# Fitting a minibinder to a ParE toxin

The site on this toxin poses a problem of mixed chemistry. Leucines, prolines and aromatic rings lie beside charged groups and exposed loop backbone, so a binder has to cover greasy surface without leaving polar atoms stranded.

The target is the ParE toxin of a type II toxin-antitoxin system, parDE, from an uncultured archaeon, and the sequence may represent a single domain. The binder has 79 residues and meets it mainly through helices 3 and 4.

Target: MVNFEVLIDEDAQKFLDNLPEKNQENVRSKLMLLEEDPFPGPGGNKELLNPKQKKLYRLHISRNYTAFYHIFSEEKTVRILWLGHIGQAHNLYGRFKN

Starting design: NIIIEKFNEFASAAKKGDPRAKEVGEELKRLLREKAKKPEKEEFVRSFEYFVDNAIKSDGDELEDRINDQKDFLEDILQ

Predicted complex (target, then binder):
């Protein structure tokens, strides 16, 4: 089994730090699942939204949160670009088009 | 674009809880797979098929969120 290193970008870290501790723990546990398998599967919590050169993936967290991330397969790294409440992510759509 | 039209039909059915959402969703999958047969598209198509299956099982804000994000990127990708 291939393990990935999950790196949380500054904006995502700020959102996480402002959550109540219980919610932080839940979100961290879901993000850490990406260490084992960051790719989409039948469970549907991970989606490939933008298949262009810099693929954009999305993780659904606990019906309340969304994370956008990139996978760097050669470096075995997942970068969490954005973390926020559901419904807010599409307002940032332009940031992730490339 | 027939795929976008079918997507909107699927989204509407799923939001209403219409039992036809599954039938519409299967047709949507078929249309996308017909257009995207190239190997480099396979990951996206498979992920989209998972999206369809899971959207039918969801509701409320989760369903809206799944649909809106998928629609925004699908429209951009197909243009």
């Amino acid at each position: 089994m291939v393990n990935f290193e999950v790196l949380i970008d500054e904006d995502a870290q700020k959102f996480l730090d402002n959550l109540p501790e219980k919610n932080q723990e839940n979100v961290r546990s879901k993000l850490m699942l990406l260490e084992e398998d960051p790719f989409p599967g039948p469970g549907g919590n991970k989606e490939l939204l933008n298949p262009k050169q810099k693929k954009l993936y999305r993780l659904h967290i606990s019906r309340n949160y969304t994370a956008f991330y990139h996978i760097f397969s050669e470096e075995k790294t997942v970068r969490i670009l954005w973390l926020g409440h559901i419904g807010q992510a599409h307002n940032l759509y332009g940031r992730f088009k490339n | 674009n027939i795929i976008i039209e079918k997507f909107n039909e699927f989204a509407s059915a799923a939001k209403k809880g219409d039992p036809r959402a599954k039938e519409v969703g299967e047709e949507l999958k078929r249309l996308l797979r017909e257009k995207a047969k190239k190997p480099e598209k396979e990951e996206f198509v498979r992920s989209f098929e998972y999206f369809v299956d899971n959207a039918i099982k969801s509701d409320g804000d989760e369903l809206e969120d799944r649909i809106n994000d998928q629609k925004d990127f699908l429209e951009d990708i197909l243009q």

Every structure and outcome here is predicted, and none rests on measured binding. Each trial alters the running best, initially the starting design, and is compared with it.

## Trial 1: phenylalanine 73 to tryptophan

Problem: The binder's Phe73, on helix 4, rests against the target's Leu49, Asn50, Leu56 and Tyr93. What does a larger ring do here?

Solution: Predicted binding is much weaker, and the replacement is dropped. The variant has no reliable pose, so contacts cannot explain the result.

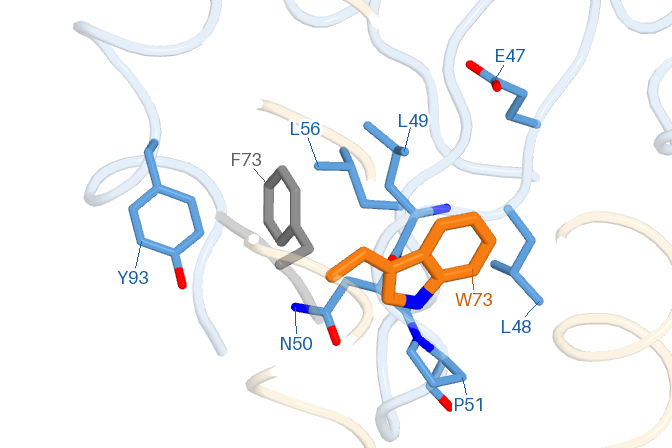
Phenylalanine 73 to tryptophan, overlaid on the earlier pose near the target's Leu49, Asn50, Leu56 and Tyr93, with the old side chain gray, the new one orange and target residues blue. These views use one predicted model apiece and draw its polar contacts as dashes; the discussion ignores those that don't recur across predictions.

## Trial 2: aspartate 65 to glutamate

Problem: Asp65, on helix 4, forms a salt bridge and a backbone hydrogen bond with the target's Arg58, touches Ile86 and bonds to the backbone of Gly87. Does the acid's length matter?

Solution: Computed binding is about the same, so Asp65 stays. Glu65 keeps Ile86 but trades the other partners for a hydrogen bond to the target's Thr66, while the binder's Asp69 gains the target's Tyr93. Gains and losses may cancel.

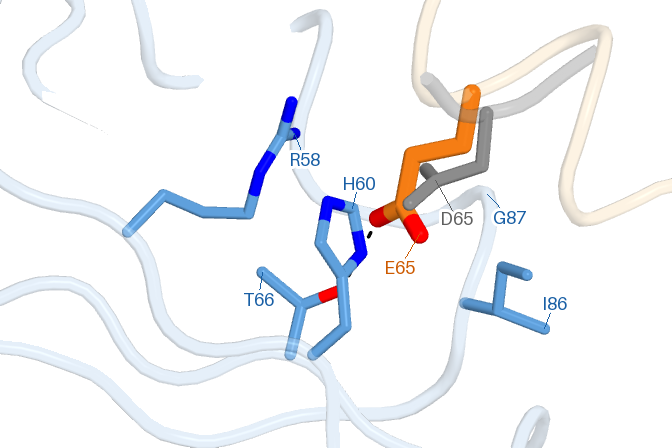
Aspartate 65 to glutamate, with the target's Arg58, Thr66, Ile86 and Gly87.

## Trial 3: phenylalanine 44 to tyrosine and aspartate 72 to isoleucine

Problem: Phe44, on helix 3, covers the target's Leu48 and Pro51, and Asp72, on helix 4, leans on its Tyr93. What follows from adding a hydroxyl to one and making the other hydrophobic?

Solution: The modelled interaction gets stronger, and both replacements enter the running best. Each keeps the same partners. Isoleucine plausibly suits an aromatic neighbour better than a carboxylate does, but neither replacement can be credited separately.

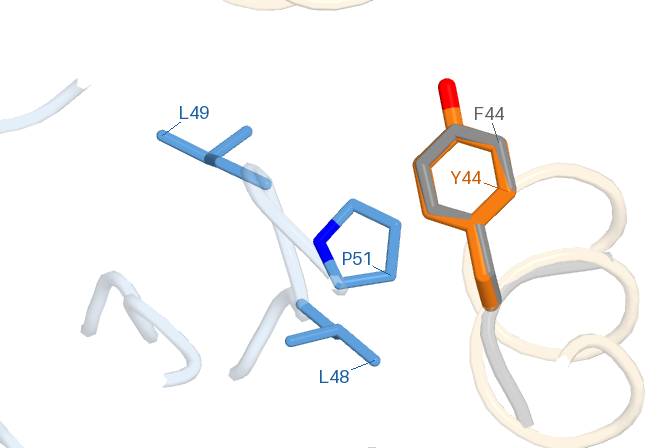
Phenylalanine 44 to tyrosine, beside the target's Leu48, Leu49 and Pro51.

## Trial 4: tyrosine 44 to threonine

Problem: The binder's Tyr44 spans the target's Leu48 and Pro51. How does a small side chain that also carries a hydroxyl compare?

Solution: Computed binding goes down sharply, and Tyr44 is retained. Thr44 reaches only Pro51, and contacts shift along helix 4, where Phe73 loses the target's Phe96. Threonine is probably too short to cover the patch.

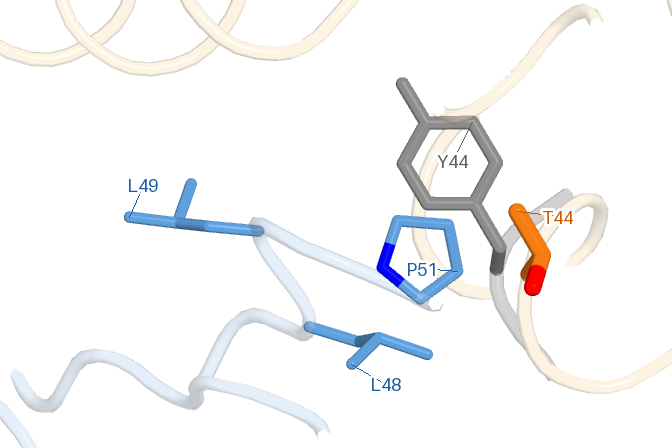
Tyrosine 44 to threonine, near the target's Leu48, Leu49 and Pro51.

## Trial 5: aspartate 69 to glutamate and phenylalanine 73 to tryptophan

Problem: On helix 4, Asp69 forms a salt bridge with the target's Arg58 and a hydrogen bond with Tyr93. Phe73 now touches the target's Leu49, Asn50, Leu56, Tyr93, Phe96 and Lys97. What happens when both grow?

Solution: Predicted binding is weaker, so the pair is set aside. Trp73 keeps the same neighbours, while Glu69 holds Arg58 but exchanges Tyr93 for Leu49 and His60. The target's Arg58 loses its bridge to the binder's Asp65 and lies near the binder's like-charged Arg66. A disturbed charge network may be responsible, though the two effects are not separated.

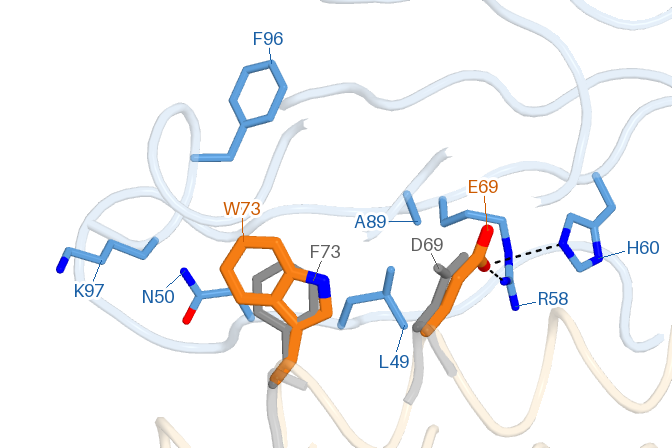
Aspartate 69 to glutamate and phenylalanine 73 to tryptophan, among the target's Leu49, Arg58, His60, Phe96 and Lys97.

## Trial 6: glutamate 43 to arginine

Problem: Glu43, on helix 3, pairs with the target's Lys55, hydrogen-bonds to Tyr57 and touches Leu48. What does reversing its charge do?

Solution: The modelled interaction gets far weaker, and Glu43 stays. No dependable pose emerges, so repulsion between Arg43 and the target's Lys55 is only a reasonable guess.

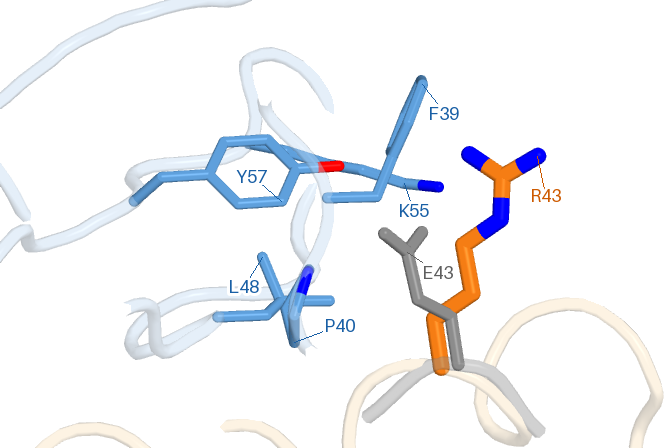
Glutamate 43 to arginine, overlaid on the earlier pose by the target's Leu48, Lys55 and Tyr57.

## Trial 7: aspartate 69 to valine and glutamine 70 to tyrosine

Problem: The binder's Asp69 engages the target's Arg58 and Tyr93, while Gln70, next along helix 4, only grazes its Glu47 and Leu49. How does a less polar pair fare?

Solution: Computed binding falls steeply, and neither replacement is kept. Tyr70 lies against the target's Glu47 and Leu49, and Val69 against Leu49 and Arg58, but the polar bonds of position 69 vanish. The binder's Asp76 also loses its bridge to the target's Lys52. The extra packing probably cannot repay these losses.

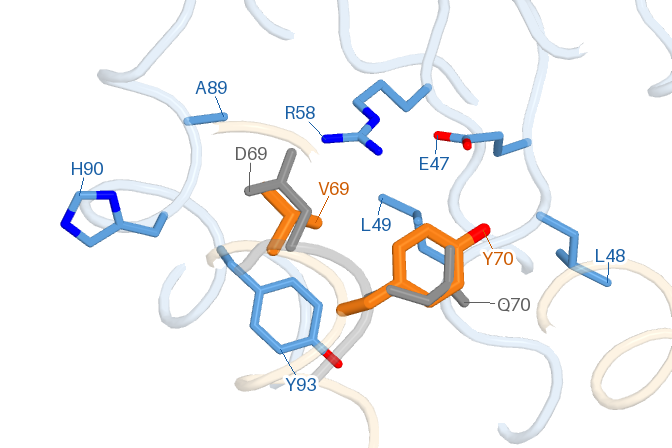
Aspartate 69 to valine and glutamine 70 to tyrosine, with the target's Glu47, Leu49, Arg58 and Tyr93.

## Trial 8: glutamate 43 to proline and aspartate 69 to leucine

Problem: The binder's Glu43 bonds to the target's Lys55 and Tyr57, and Asp69 to its Arg58 and Tyr93. What if both acids become nonpolar?

Solution: Predicted binding is much weaker, leaving the running best unchanged. Pro43 merely brushes the target's Leu48, and Leu69 meets its Arg58, Phe68 and His90. Both salt bridges are gone, and proline may also strain helix 3, so the cause could lie at either position.

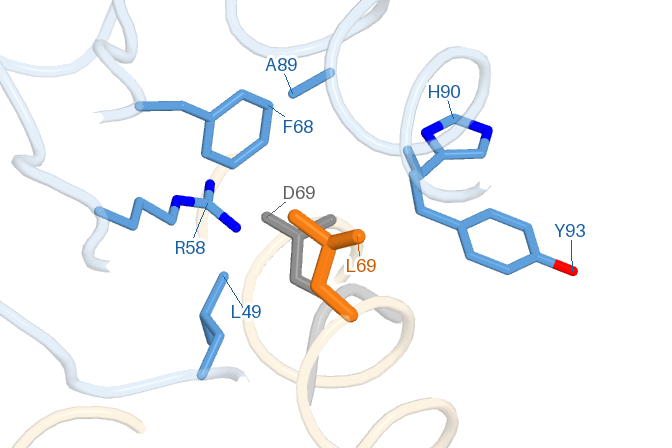
Aspartate 69 to leucine, near the target's Arg58, Phe68, His90 and Tyr93.

## Trial 9: lysine 41 to leucine

Problem: Lys41, on helix 3, has no lasting contact with the target. Does a hydrophobic side chain there make a difference?

Solution: Computed binding goes up, and Leu41 joins the running best. It settles against the target's Pro51, which the binder's Tyr44 and Ile77 also touch. Leucine likely extends the nonpolar cover over that ring.

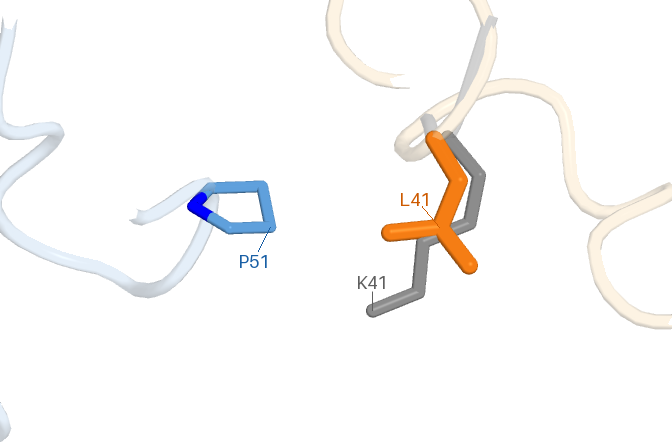
Lysine 41 to leucine, next to the target's Pro51.

## Trial 10: phenylalanine 73 to tryptophan

Problem: The binder's Phe73 sits among the target's Leu49, Asn50, Leu56, Tyr93, Phe96 and Lys97. How does tryptophan fare as a lone replacement, with Leu41, Tyr44 and Ile72 in place?

Solution: This time the modelled interaction gets stronger, and Trp73 is carried forward. It has the same partners and may fill the space between them more fully. The contacts do not explain the contrast with trial 1, but the surrounding binder sequence appears to matter. The result also casts suspicion on Glu69 in trial 5, although that design lacked Leu41.

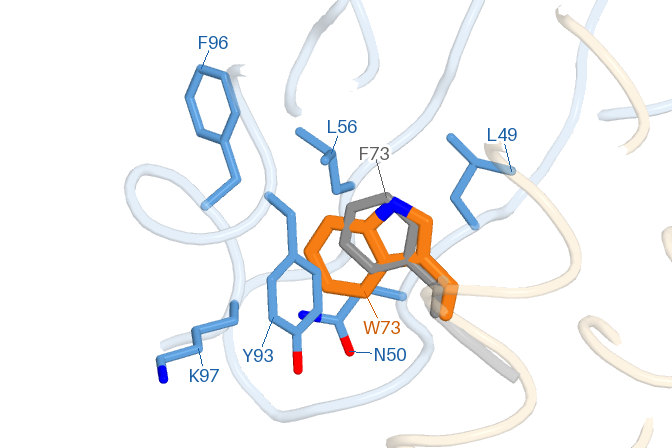
Phenylalanine 73 to tryptophan, amid the target's Leu49, Asn50, Leu56, Tyr93, Phe96 and Lys97.

## Trial 11: glutamate 62 to tyrosine

Problem: Glu62, on helix 4, lies against the target's Arg63 and forms a salt bridge with it. What comes of exchanging the charge for a ring?

Solution: Predicted binding is stronger, so the running best takes Tyr62. The ring contacts the target's His60 and Arg63, and new hydrogen bonds join the binder's Arg66 to His60 and its Gln70 to the target's Glu47. Aromatic rings associate well with histidine and arginine, which may outweigh the lost bridge.

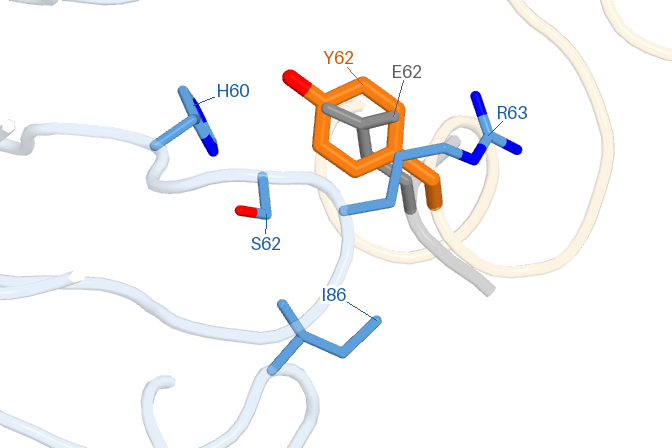
Glutamate 62 to tyrosine, beside the target's His60 and Arg63.

## Trial 12: aspartate 65 to glutamate

Problem: The binder's Asp65 now pairs with the target's Arg58 and touches Ile86. What does the longer acid do in this setting?

Solution: Computed binding goes down, and Asp65 remains. Glu65 keeps Ile86 and again loses Arg58, but without the compensating bonds of trial 2. The shorter acid seems better placed for this salt bridge.

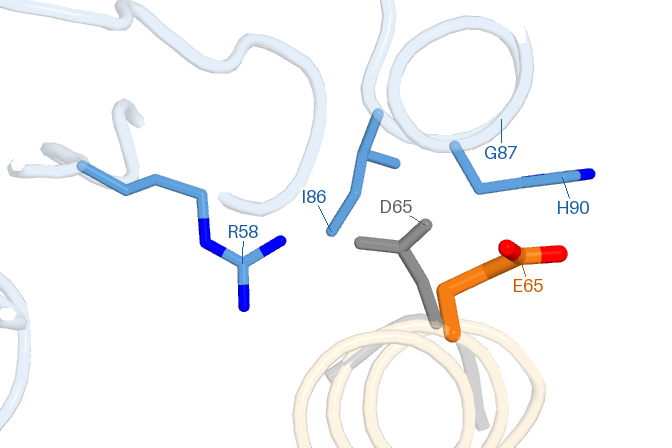
Aspartate 65 to glutamate, with the target's Arg58, Ile86, Gly87 and His90.

## Trial 13: tyrosine 50 to glutamine

Problem: Tyr50, on helix 3, lies across the target's loop of Pro40, Gly41 and Pro42. How does a flexible amide compare?

Solution: The modelled interaction gets much weaker, and the replacement is discarded. Gln50 touches only the target's Gly41. A flat ring probably covers the prolines in a way that a slender polar chain cannot.

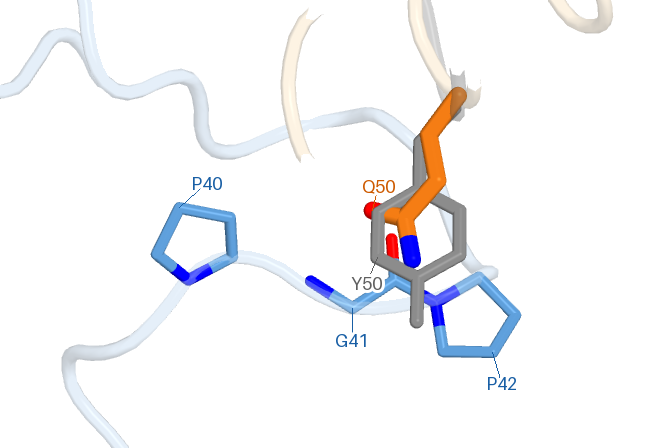
Tyrosine 50 to glutamine, against the target's Pro40, Gly41 and Pro42.

## Trial 14: arginine 66 to methionine

Problem: Arg66, on helix 4, forms a salt bridge with the target's Glu47 and hydrogen-bonds to His60 and the backbone of Gly44. What does a long, uncharged side chain do instead?

Solution: Predicted binding is far weaker, so Arg66 stays. Met66 only skims the target's Glu47, Arg58 and His60. This polar spot likely needs the charge and hydrogen-bond donors that methionine lacks.

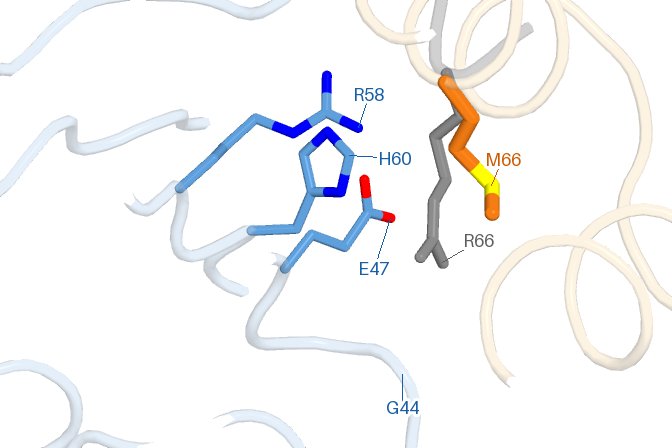
Arginine 66 to methionine, among the target's Gly44, Glu47, Arg58 and His60.

## Trial 15: tyrosine 62 to alanine

Problem: The binder's Tyr62 rests on the target's His60 and Arg63. What happens when it shrinks to a methyl group, which suits helices well?

Solution: Computed binding drops sharply, and Tyr62 is retained. Ala62 scarcely reaches the target's Arg63 and Ile86. The gain in trial 11 therefore seems to come from the ring more than from removing an acid.

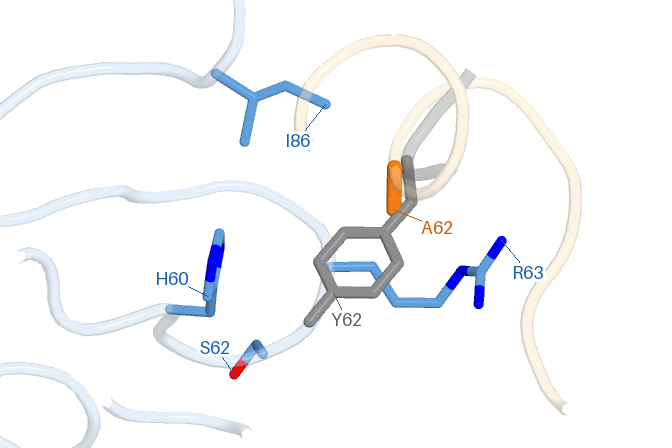
Tyrosine 62 to alanine, near the target's His60, Arg63 and Ile86.

## Trial 16: tyrosine 44 to leucine

Problem: The binder's Tyr44 covers the target's Leu48 and Pro51. How does an aliphatic side chain fare on this nonpolar patch?

Solution: The modelled interaction gets far weaker, and Tyr44 keeps its place. Leu44 touches the same partners, so the contacts offer no clear explanation. Since phenylalanine also served here and threonine fared poorly, a broad aromatic face may be what counts.

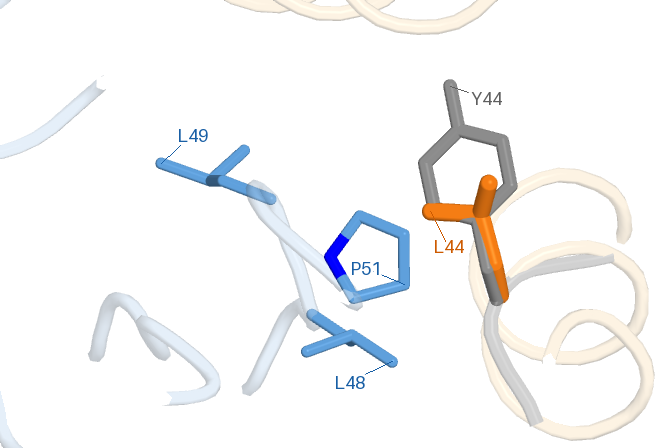
Tyrosine 44 to leucine, by the target's Leu48, Leu49 and Pro51.

## Trial 17: tyrosine 62 to aspartate

Problem: The binder's Tyr62 contacts the target's His60 and Arg63, at a position that once held glutamate. What does a shorter acid do?

Solution: Predicted binding is much weaker, and the running best stands. Asp62 makes only glancing contact with the target's His60, Arg63 and Ile86, and the binder's Arg66 loses its bonds to the target's Glu47 and His60. Aspartate seems to offer neither the reach of glutamate nor the surface of tyrosine.

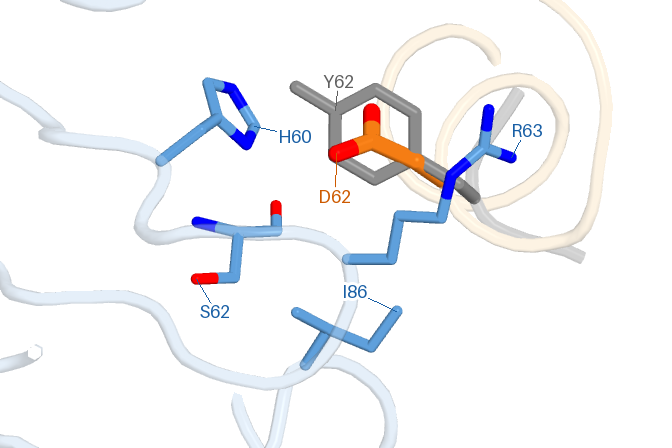
Tyrosine 62 to aspartate, with the target's His60, Arg63 and Ile86.

## Trial 18: aspartate 59 to asparagine

Problem: Asp59, in the loop before helix 4, holds the target's Arg63 through a salt bridge and a backbone hydrogen bond. How does a neutral residue of similar shape compare?

Solution: Computed binding goes down, so Asp59 is kept. Asn59 makes no stable contact, the binder's Tyr62 leaves the target's His60 and Arg63, and its Asp65 loses the bridge to Arg58. The charge may anchor this whole end of the helix.

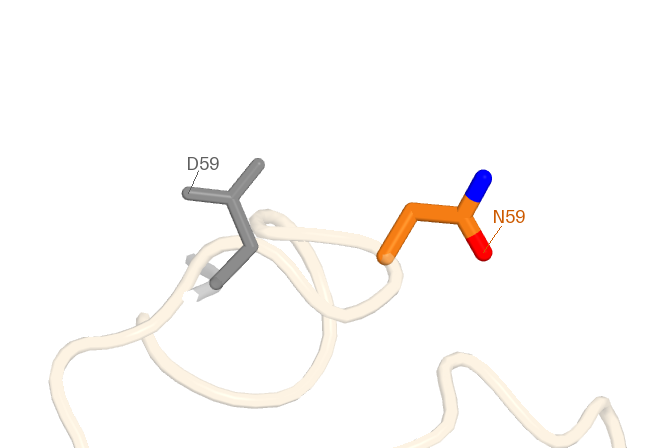
Aspartate 59 to asparagine, with the old binder overlaid on the new pose and no target residue near enough to draw.

## Trial 19: tyrosine 50 to isoleucine

Problem: The binder's Tyr50 spans the target's Pro40, Gly41 and Pro42. What does a branched hydrophobic side chain do on this loop?

Solution: The modelled interaction gets much weaker, and Tyr50 remains. Ile50 keeps the target's Gly41 and Pro42 but misses Pro40, and several polar bonds from helix 4 disappear. Taken with the glutamine result, this suggests that the loop prefers a wide, flat ring.

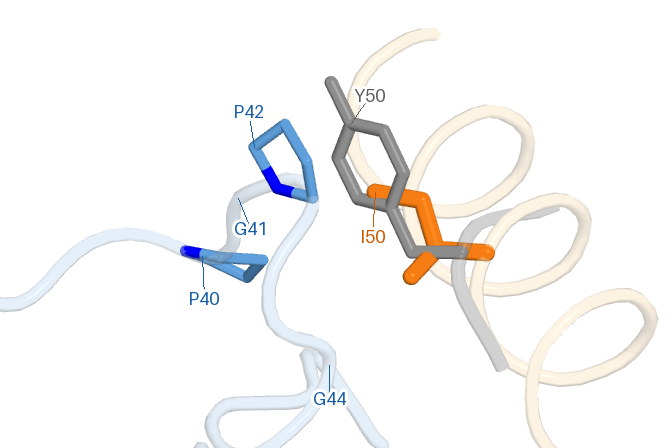
Tyrosine 50 to isoleucine, beside the target's Pro40, Gly41 and Pro42.

## The resulting design

The best design overall comes from trial 11. It carries lysine 41 to leucine, phenylalanine 44 to tyrosine, glutamate 62 to tyrosine, aspartate 72 to isoleucine and phenylalanine 73 to tryptophan. Its predicted binding is far stronger than that of the starting design, and its interface is modelled with confidence.

Final design: NIIIEKFNEFASAAKKGDPRAKEVGEELKRLLREKAKKPELEEYVRSFEYFVDNAIKSDGDYLEDRINDQKIWLEDILQ

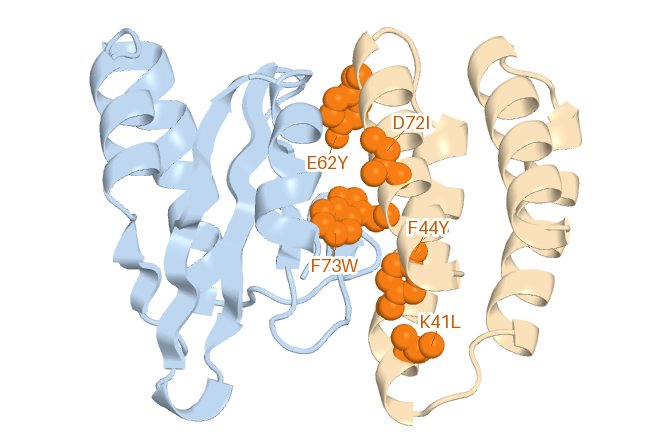
The whole final complex, with the target pale blue, the binder pale orange and side chains that differ from the start as orange spheres.

## What this target wants from a binder

The predictions favor aromatic rings at four binder positions: 44 over the target's Leu48 and Pro51, 50 across its Pro40 to Pro42 loop, 62 against His60 and Arg63, and 73 between Leu49, Leu56 and Tyr93. Tryptophan is preferred at 73 only once other replacements are in place. Leucine at 41 adds cover on the target's Pro51, and isoleucine at 72 is compatible with its Tyr93, though never tested alone.

Around the rings, the predictions favor matched charges: the binder's Glu43 for the target's Lys55, Asp59 for Arg63, Asp65 and Asp69 for Arg58, and Arg66 for Glu47. The case for Asp69 rests only on paired replacements.

They argue against swapping the rings at 44, 50 and 62 for smaller or aliphatic side chains, lengthening the acids that face the target's Arg58, and removing or reversing these matched charges. The one salt bridge given up with a predicted gain is at binder position 62, where a ring takes over the contact.